Side-chain replacements in a minibinder against a DUF6933 domain-containing protein

The target was a DUF6933 domain-containing protein from Alcanivoracaceae: MIHLHCTKKLIAKLPLDQNGLLKDPQREHPALHEVSEANLLDNWHANLVVLQGRQCLMFVHDATRFPLFIPAVKKADLAGLDGLFADALISVLGKVGAAEGQLDRAVHLLGPLVCDSESDRSVQGSSTEYGKMIRFGVLDGGGSVMDLAPYSTSVWLADTPMGIKGRGYIRPIKEMLGLLGER

The starting design was a minibinder of 91 residues: MLKKKNKGILVFLSSKVLLFFAKKMREDGFSKVDPKLGEEGDKLIQELLEGKNPEKTLEKIKKLVEKTKSKNHRPYIDLSDLVDSLSKVIL

Modelled complex:
């Protein structure tokens, strides 16, 4: 089970039941299994970021600040948010060089998303910084949000040291791979 | 599935991870662009799962991705990104 802390704008667009679960989960990933153990991949913040008039998804892992960015999503795509999340996580981990064992653990820890509107200012600050990196680093230079590759863009964001008040700078790729254990 | 590790040979992931990529390429990629590309993709994905020559099979998959470019820009970018990720995982 993965708790997804959504902005109010995002949660209002999600087809959730009374328990915060997606009403029609994607078939690519088991979404209805209970997880009784501590989940190292638990707790992400999710935000809808508007870039060049397009709604984009930004996920940020609370503990590692590991980002997942998906450009130009439509409302219909949000019905399969669990699939979008899982696709981005596994593909981005692959691109950053996660070992076979780390990928296996990430797939094993993927479970149903439980969405709420709880918010952490520090994690939202990281999410805002990621949005600025895309706007300043790509879009202001003449790039188009419609040309952004989701997994490659996520790797670029994740390869950036993230300043966290009270903790200094962390390296999200290093933190995430360390969290998933060795090989 | 295949979990063999040899120097100079691609390392195949566990069945869950490999099936994840296979399903994504099949259902959300090639078939959404063109049913004929979906059929070609299925054959190449099966070839990849058999594991005889993963590097060569990946090159065939990359060429198939290039055929999507002229049909739909968004799936071309997404498939290119996904296949690059798979290549890094296997190599």
């Amino acid at each position: 089970m993965i708790h997804l802390h959504c902005t109010k704008k995002l949660i209002a667009k999600l087809p959730l039941d009374q328990n915060g679960l997606l009403k029609d989960p994607q078939r690519e990933h088991p979404a209805l299994h209970e997880v009784s153990e501590a989940n190292l991949l638990d707790n992400w913040h999710a935000n809808l970021v508007v870039l060049q008039g397009r709604q984009c998804l930004m996920f940020v892992h609370d503990a590692t600040r590991f980002p997942l960015f998906i450009p130009a999503v439509k409302k219909a795509d949000l019905a399969g948010l669990d699939g979008l999340f899982a696709d981005a996580l596994i593909s981005v981990l692959g691109k950053v060089g996660a070992a076979e064992g780390q990928l296996d653990r990430a797939v094993h820890l993927l479970g149903p998303l439980v969405c709420d509107s709880e918010s952490d200012r520090s994690v939202q600050g990281s999410s805002t910084e990621y949005g600025k990196m895309i706007r300043f680093g790509v879009l202001d230079g003449g790039g188009s949000v419609m040309d952004l590759a989701p997994y490659s863009t996520s790797v670029w964001l994740a390869d950036t040291p993230m300043g966290i008040k009270g903790r200094g700078y962390i390296r999200p790729i290093k933190e995430m791979l360390g969290l998933l254990g060795e090989r | 599935m295949l979990k063999k590790k040899n120097k100079g040979i691609l390392v195949f992931l566990s069945s869950k991870v490999l099936l994840f990529f296979a399903k994504k390429m099949r259902e959300d990629g090639f078939s959404k662009v063109d049913p004929k590309l979906g059929e070609e993709g299925d054959k190449l994905i099966q070839e990849l799962l058999e594991g005889k020559n993963p590097e060569k099979t990946l090159e065939k998959i990359k060429k198939l991705v290039e055929k999507t470019k002229s049909k739909n820009h968004r799936p071309y970018i997404d498939l290119s990104d996904l296949v690059d990720s798979l290549s890094k995982v296997i190599l």

The site comprised a largely helical stretch of the target from A86 to V107 and a segment from M146 to S152. The binder's first helix lay against target D87, I90 and L103, while its fourth helix reached from target M146 and Y151 to S91 and K95. All structures and effects on binding were predicted by a model, so they are plausible estimates and not measurements. Each candidate was made from, and compared with, the best design so far, called the parent.

(1) The first candidate combined K16→E and L82→I. Binder K16 had rested against target V107, and L82 against target Y151. Predicted affinity fell sharply. Both new side chains kept those partners, so the contacts did not explain the loss.

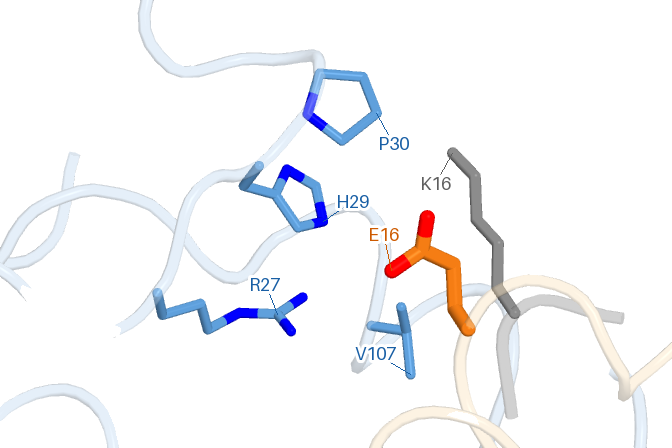
K16→E with target R27, H29, P30 and V107; in the close-ups the old side chain is gray, the new one orange and the target's residues blue. These views use one predicted model apiece and draw its polar contacts as dashes; the text goes by what most predictions agree on, which may be fewer bonds.

(2) D78→T replaced a fourth-helix aspartate that only grazed target P150. The candidate ranked better and became the parent. T78 lay against target Y151, and binder H73 and R74 gained contacts with target M146, although binder D81 lost its backbone hydrogen bond to target K95. A small, uncharged side chain probably suited the aromatic ring better than a carboxylate.

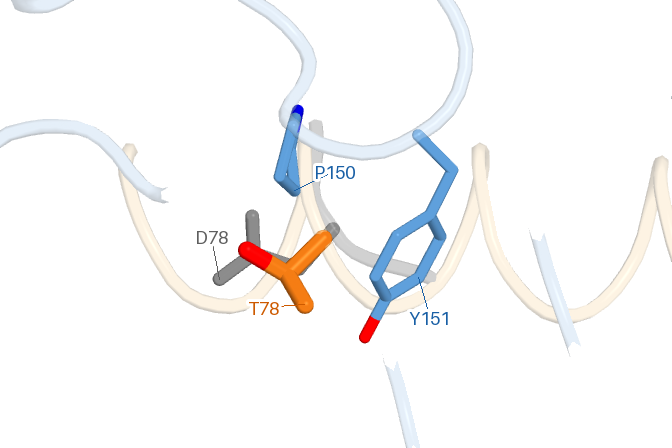
D78→T with target P150 and Y151.

(3) T78→F put an aromatic ring at this contact with target Y151. The candidate was expected to be a much weaker binder. F78 still met Y151, but binder V17, F20 and F21 lost contacts with target D104, A86 and I90, respectively. The added bulk may have shifted the first helix.

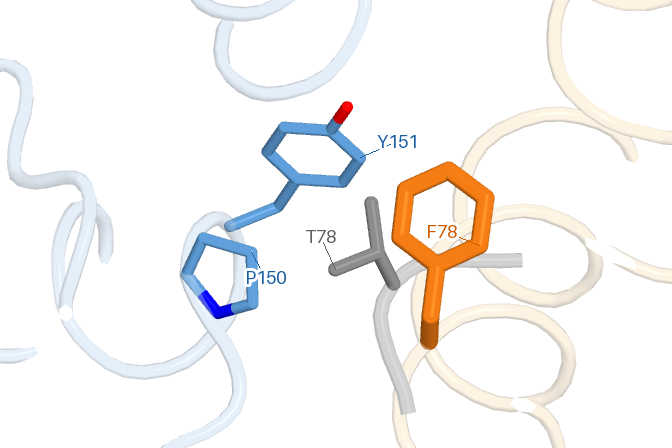
T78→F with target P150 and Y151.

(4) F12→Y was paired with D81→F. Binder F12 had brushed target E100, whereas D81 formed a salt bridge with target K95 and hydrogen bonds with target Y151 and S152. The pair came out far behind in the prediction. The binder could not be placed reliably; loss of the aspartate's polar bonds was a likely cause, though neither replacement was isolated.

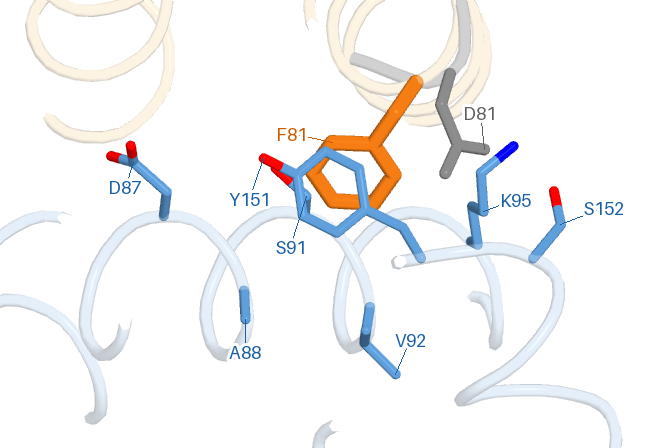
D81→F, laid onto the earlier design's pose, with target D87, S91, K95, Y151 and S152.

(5) F12→M changed only the second-strand residue that skimmed target E100. Predicted affinity was essentially unchanged, and the parent was kept. M12 made no consistent target contact, suggesting that this position contributed little to the interface.

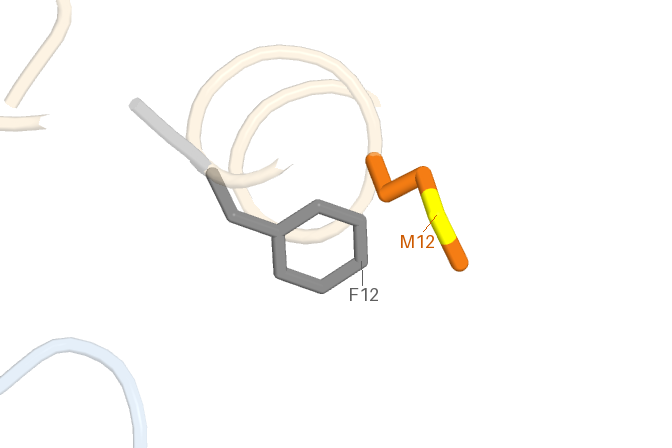
F12→M, with the old binder laid onto the new pose and no target residue near enough to draw.

(6) F21→Q replaced a first-helix ring that lay on target I90. The candidate ranked worse. Q21 only grazed target S91, and the salt bridge from binder K24 to target D87 was among the contacts lost. A polar amide was presumably a poor substitute for the ring against a hydrophobic isoleucine.

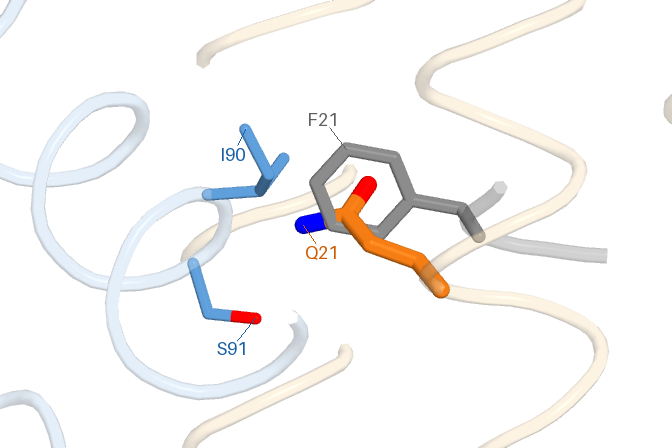
F21→Q with target I90 and S91.

(7) I77→F and S85→D both altered the fourth helix. I77 had touched target D147 and A149, while S85 sat against target S91 and K95, hydrogen-bonded to the S91 backbone. The pair was predicted to destabilize the complex greatly. No dependable pose emerged, and either the larger ring or the new charge could have been responsible.

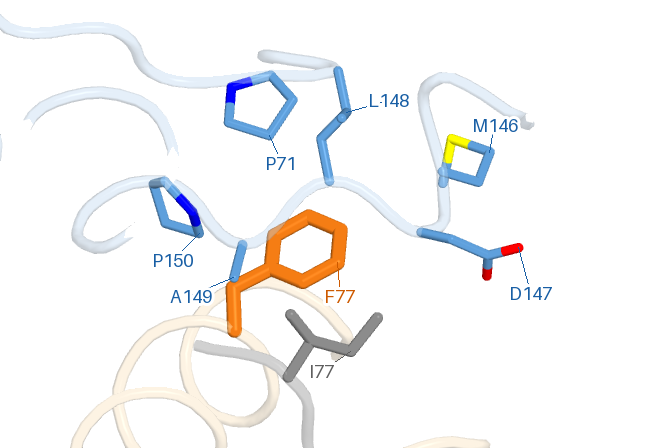
I77→F with target P71 and M146 to P150.

(8) R74→F was combined with D84→Y. Binder R74 had hydrogen-bonded to the target backbone at M146 and L148, and binder D84 had formed a salt bridge with target K95. Predicted affinity dropped steeply, and the binder's position became uncertain. Aromatic rings probably could not reproduce these polar interactions, but the two effects were not separable.

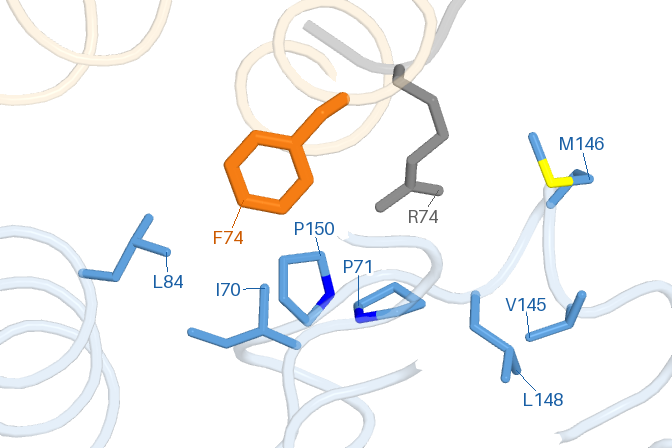
R74→F with target P71, V145, M146, L148 and P150.

(9) D84→W and S85→E changed neighbouring binder residues, both in contact with target K95 and the serine also with target S91. This candidate ranked far worse. The model found no convincing arrangement, perhaps because larger side chains crowded the target helix.

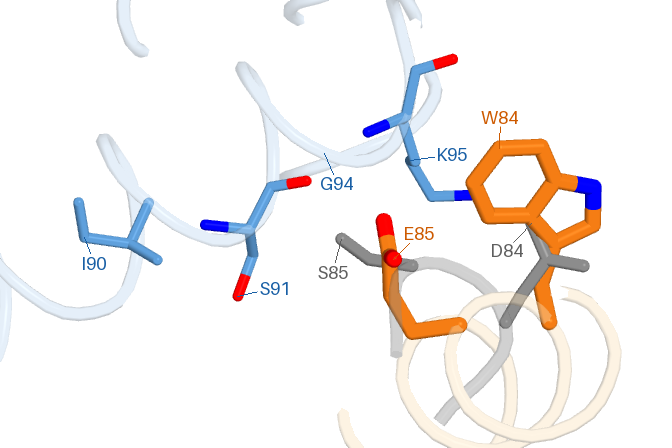
S85→E and D84→W with target I90, S91, G94 and K95.

(10) S85→D alone replaced the serine bonded to the backbone of target S91. A much weaker binder was expected, and no reliable pose was obtained. This replacement was therefore enough to cause a loss like that of candidate 7. Aspartate is larger than serine and, when charged, cannot donate a hydrogen bond from its side chain; either difference may have mattered.

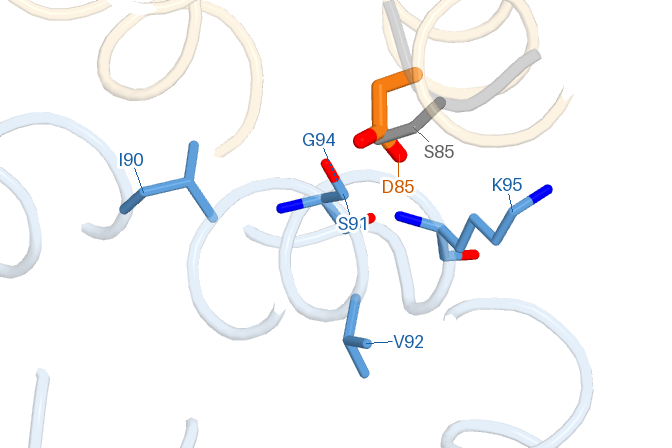
S85→D, laid onto the earlier design's pose, with target I90, S91, V92, G94 and K95.

(11) I9→Q accompanied S14→K. Binder I9, in the second strand, had no regular target partner, while the loop residue S14 hydrogen-bonded to target D104 and, through its backbone, to target E100. Predicted affinity fell. Q9 had no regular partner either, and K14 leaned on E100 without either bond. The lost bonds were a plausible cause, although Q9 might also have disturbed the fold.

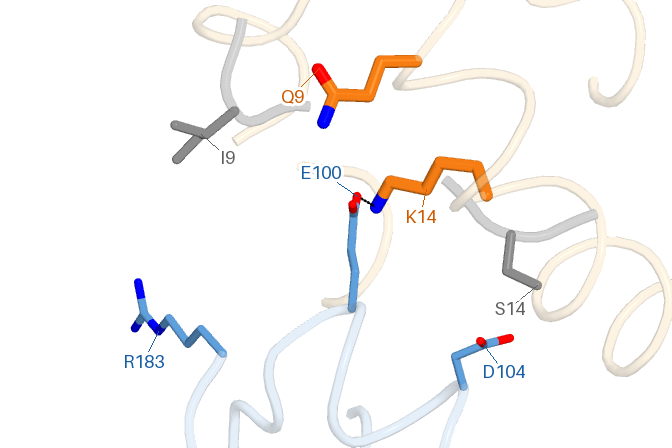
S14→K and I9→Q with target E100, D104 and R183.

(12) D81→S shortened the residue linking target K95 with target Y151 and S152. The candidate came out far behind in the prediction, without a trustworthy pose. Since serine added no bulk, the loss pointed to the carboxylate itself, which can pair with a lysine while accepting hydrogen bonds.

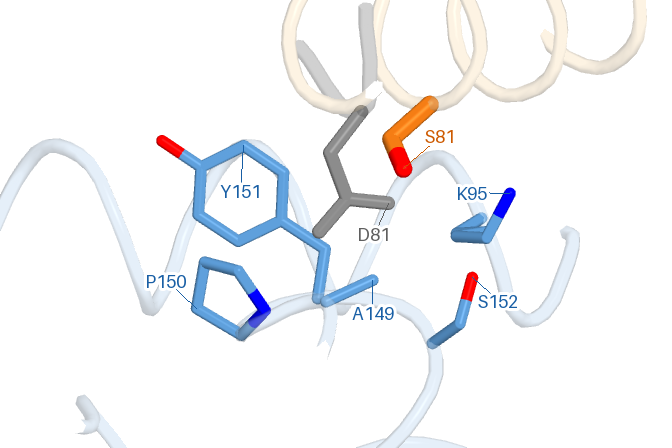
D81→S with target K95 and A149 to S152.

(13) D28→N was made with I77→Y. Binder D28 had lain near the like-charged target D87, and I77 against target D147 and A149. Predicted affinity fell heavily, and the binder had no well-defined placement. Any relief of repulsion may have been outweighed by the ring at position 77, though no aromatic residue was tested there alone.

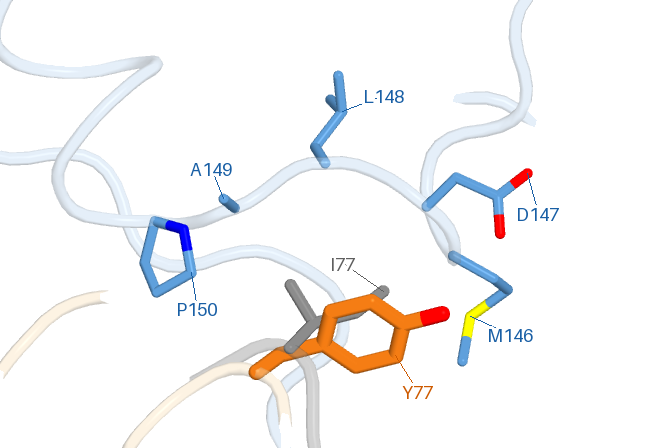
I77→Y with target M146 to P150.

(14) K16→V replaced a first-helix lysine that, in this parent, made only glancing contact with target V107. The candidate ranked about level and was not carried forward. V16 settled against V107, but this hydrophobic contact apparently added little, or was offset by small shifts elsewhere.

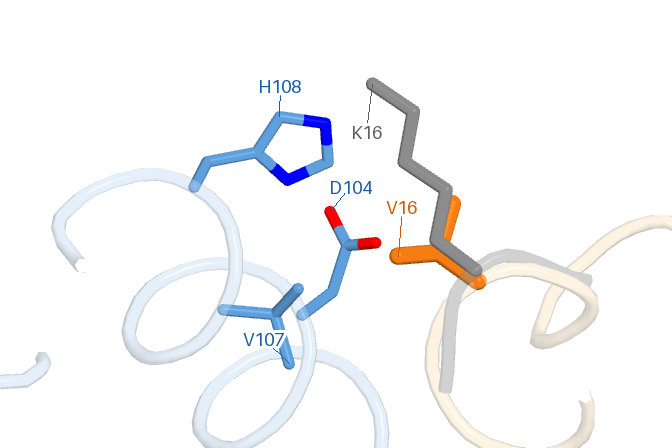
K16→V with target D104, V107 and H108.

(15) L10→E was paired with F20→Q. Binder L10, in the second strand, had no consistent target contact, and F20 lay over target A86, D87 and I90. Predicted affinity rose, and both replacements passed into the new parent. Q20 stayed against A86 and I90 while hydrogen-bonding to target R27 and D87, whereas E10 found no lasting partner. The amide probably suited this partly polar patch, although its effect was not isolated.

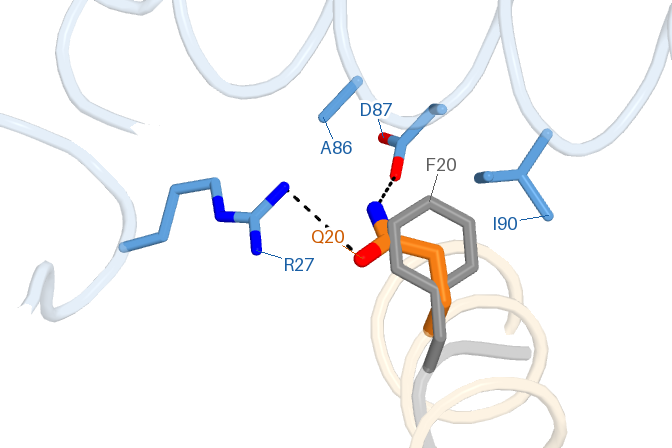
F20→Q with target R27, A86, D87 and I90.

(16) K24→E and S85→T altered, respectively, the binder's salt-bridge partner for target D87 and the serine bonded to target S91. The candidate ranked far worse. E24 hydrogen-bonded to target S91 and Y151 but brought a negative charge beside D87. T85 bonded to target K95 instead of S91, and binder D84 lost its salt bridge. Repulsion and crowding may both have contributed.

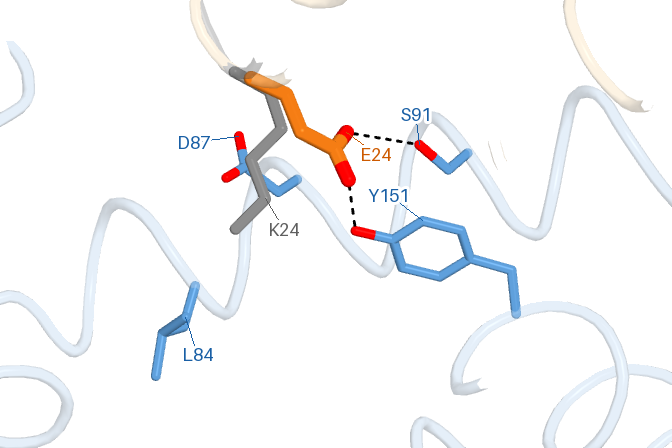
K24→E with target L84, D87, S91 and Y151.

(17) L13→Y was combined with D81→W. Binder L13 had rested on target E100, and D81 engaged target K95 and A149 to S152. The pair was predicted to destabilize the complex severely, and no credible pose was found. As with phenylalanine and serine at position 81, the missing carboxylate was a likely reason, though Y13 may have played a part.

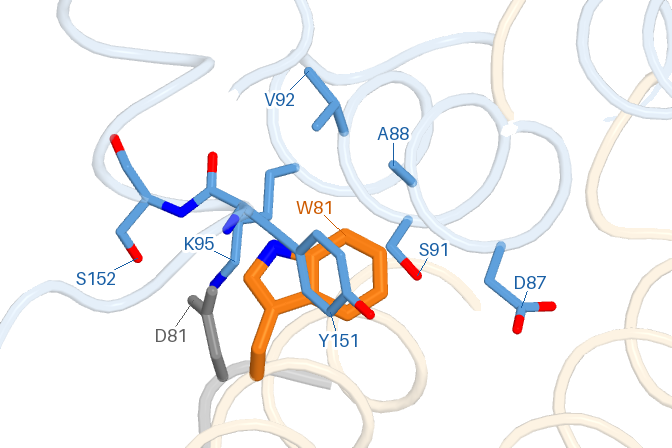
D81→W, laid onto the earlier design's pose, with target D87, S91, K95, Y151 and S152.

(18) S14→K was paired with V17→T. Binder S14 had hydrogen-bonded to target E100 and D104, and V17 had lain against target L103 and D104. The candidate was expected to be a much weaker binder. K14 held no regular contact, and T17 merely brushed target I90, D104 and V107. The loss exceeded that of candidate 11, hinting that a polar residue at position 17 carried its own cost, although the parents differed.

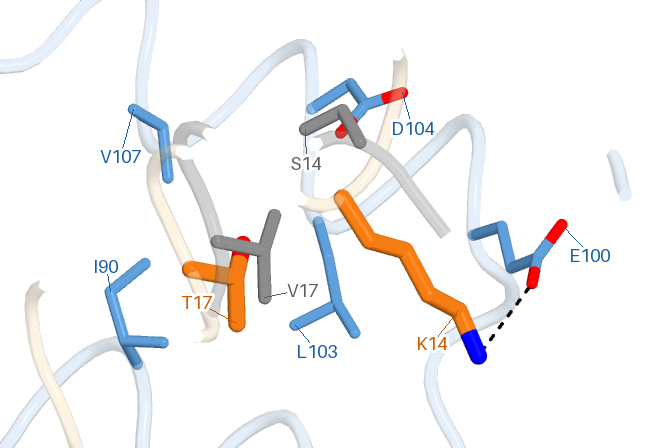
V17→T and S14→K with target I90, E100, L103, D104 and V107.

The best design overall was candidate 15, which carried D78→T, L10→E and F20→Q. It ranked far better than the starting design, and its interface was predicted with confidence.

Its sequence was: MLKKKNKGIEVFLSSKVLLQFAKKMREDGFSKVDPKLGEEGDKLIQELLEGKNPEKTLEKIKKLVEKTKSKNHRPYITLSDLVDSLSKVIL

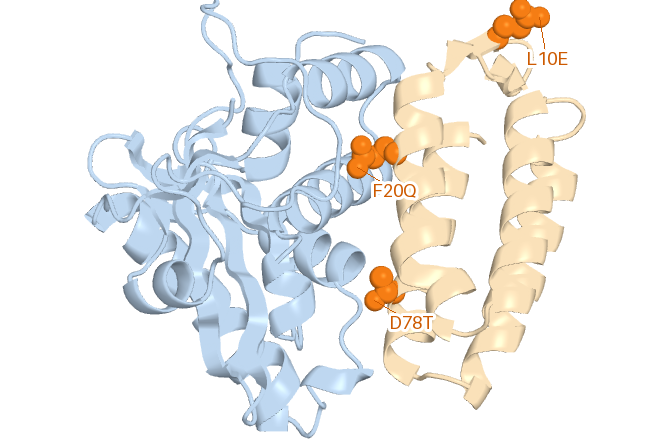
The final complex, with the target pale blue, the binder pale orange and the side chains that differ from the start as orange spheres.

The predictions favored a binder anchored by compact polar residues on its fourth helix. The clearest were an aspartate at position 81, joining target K95 to Y151 and S152, and a serine at 85, bonded to the backbone of target S91. At position 78, threonine was preferred to both aspartate and phenylalanine beside target Y151. Binder R74, I77 and D84 also appeared worth keeping, though they were changed only in pairs.

On the first helix, the predictions favored hydrophobic F21 against target I90. Paired replacements further supported binder V17 against target L103, a hydrogen-bonding Q20 between target R27 and D87, a positive K24 beside D87, and S14 in the preceding loop facing target E100 and D104. Binder positions 12 and 16 tolerated methionine and valine, respectively, without gain. The changes to avoid, on this computed evidence, were removing the carboxylate at 81, enlarging or charging residue 85, adding aromatic bulk along the contact face of the fourth helix, and placing another acid next to target D87.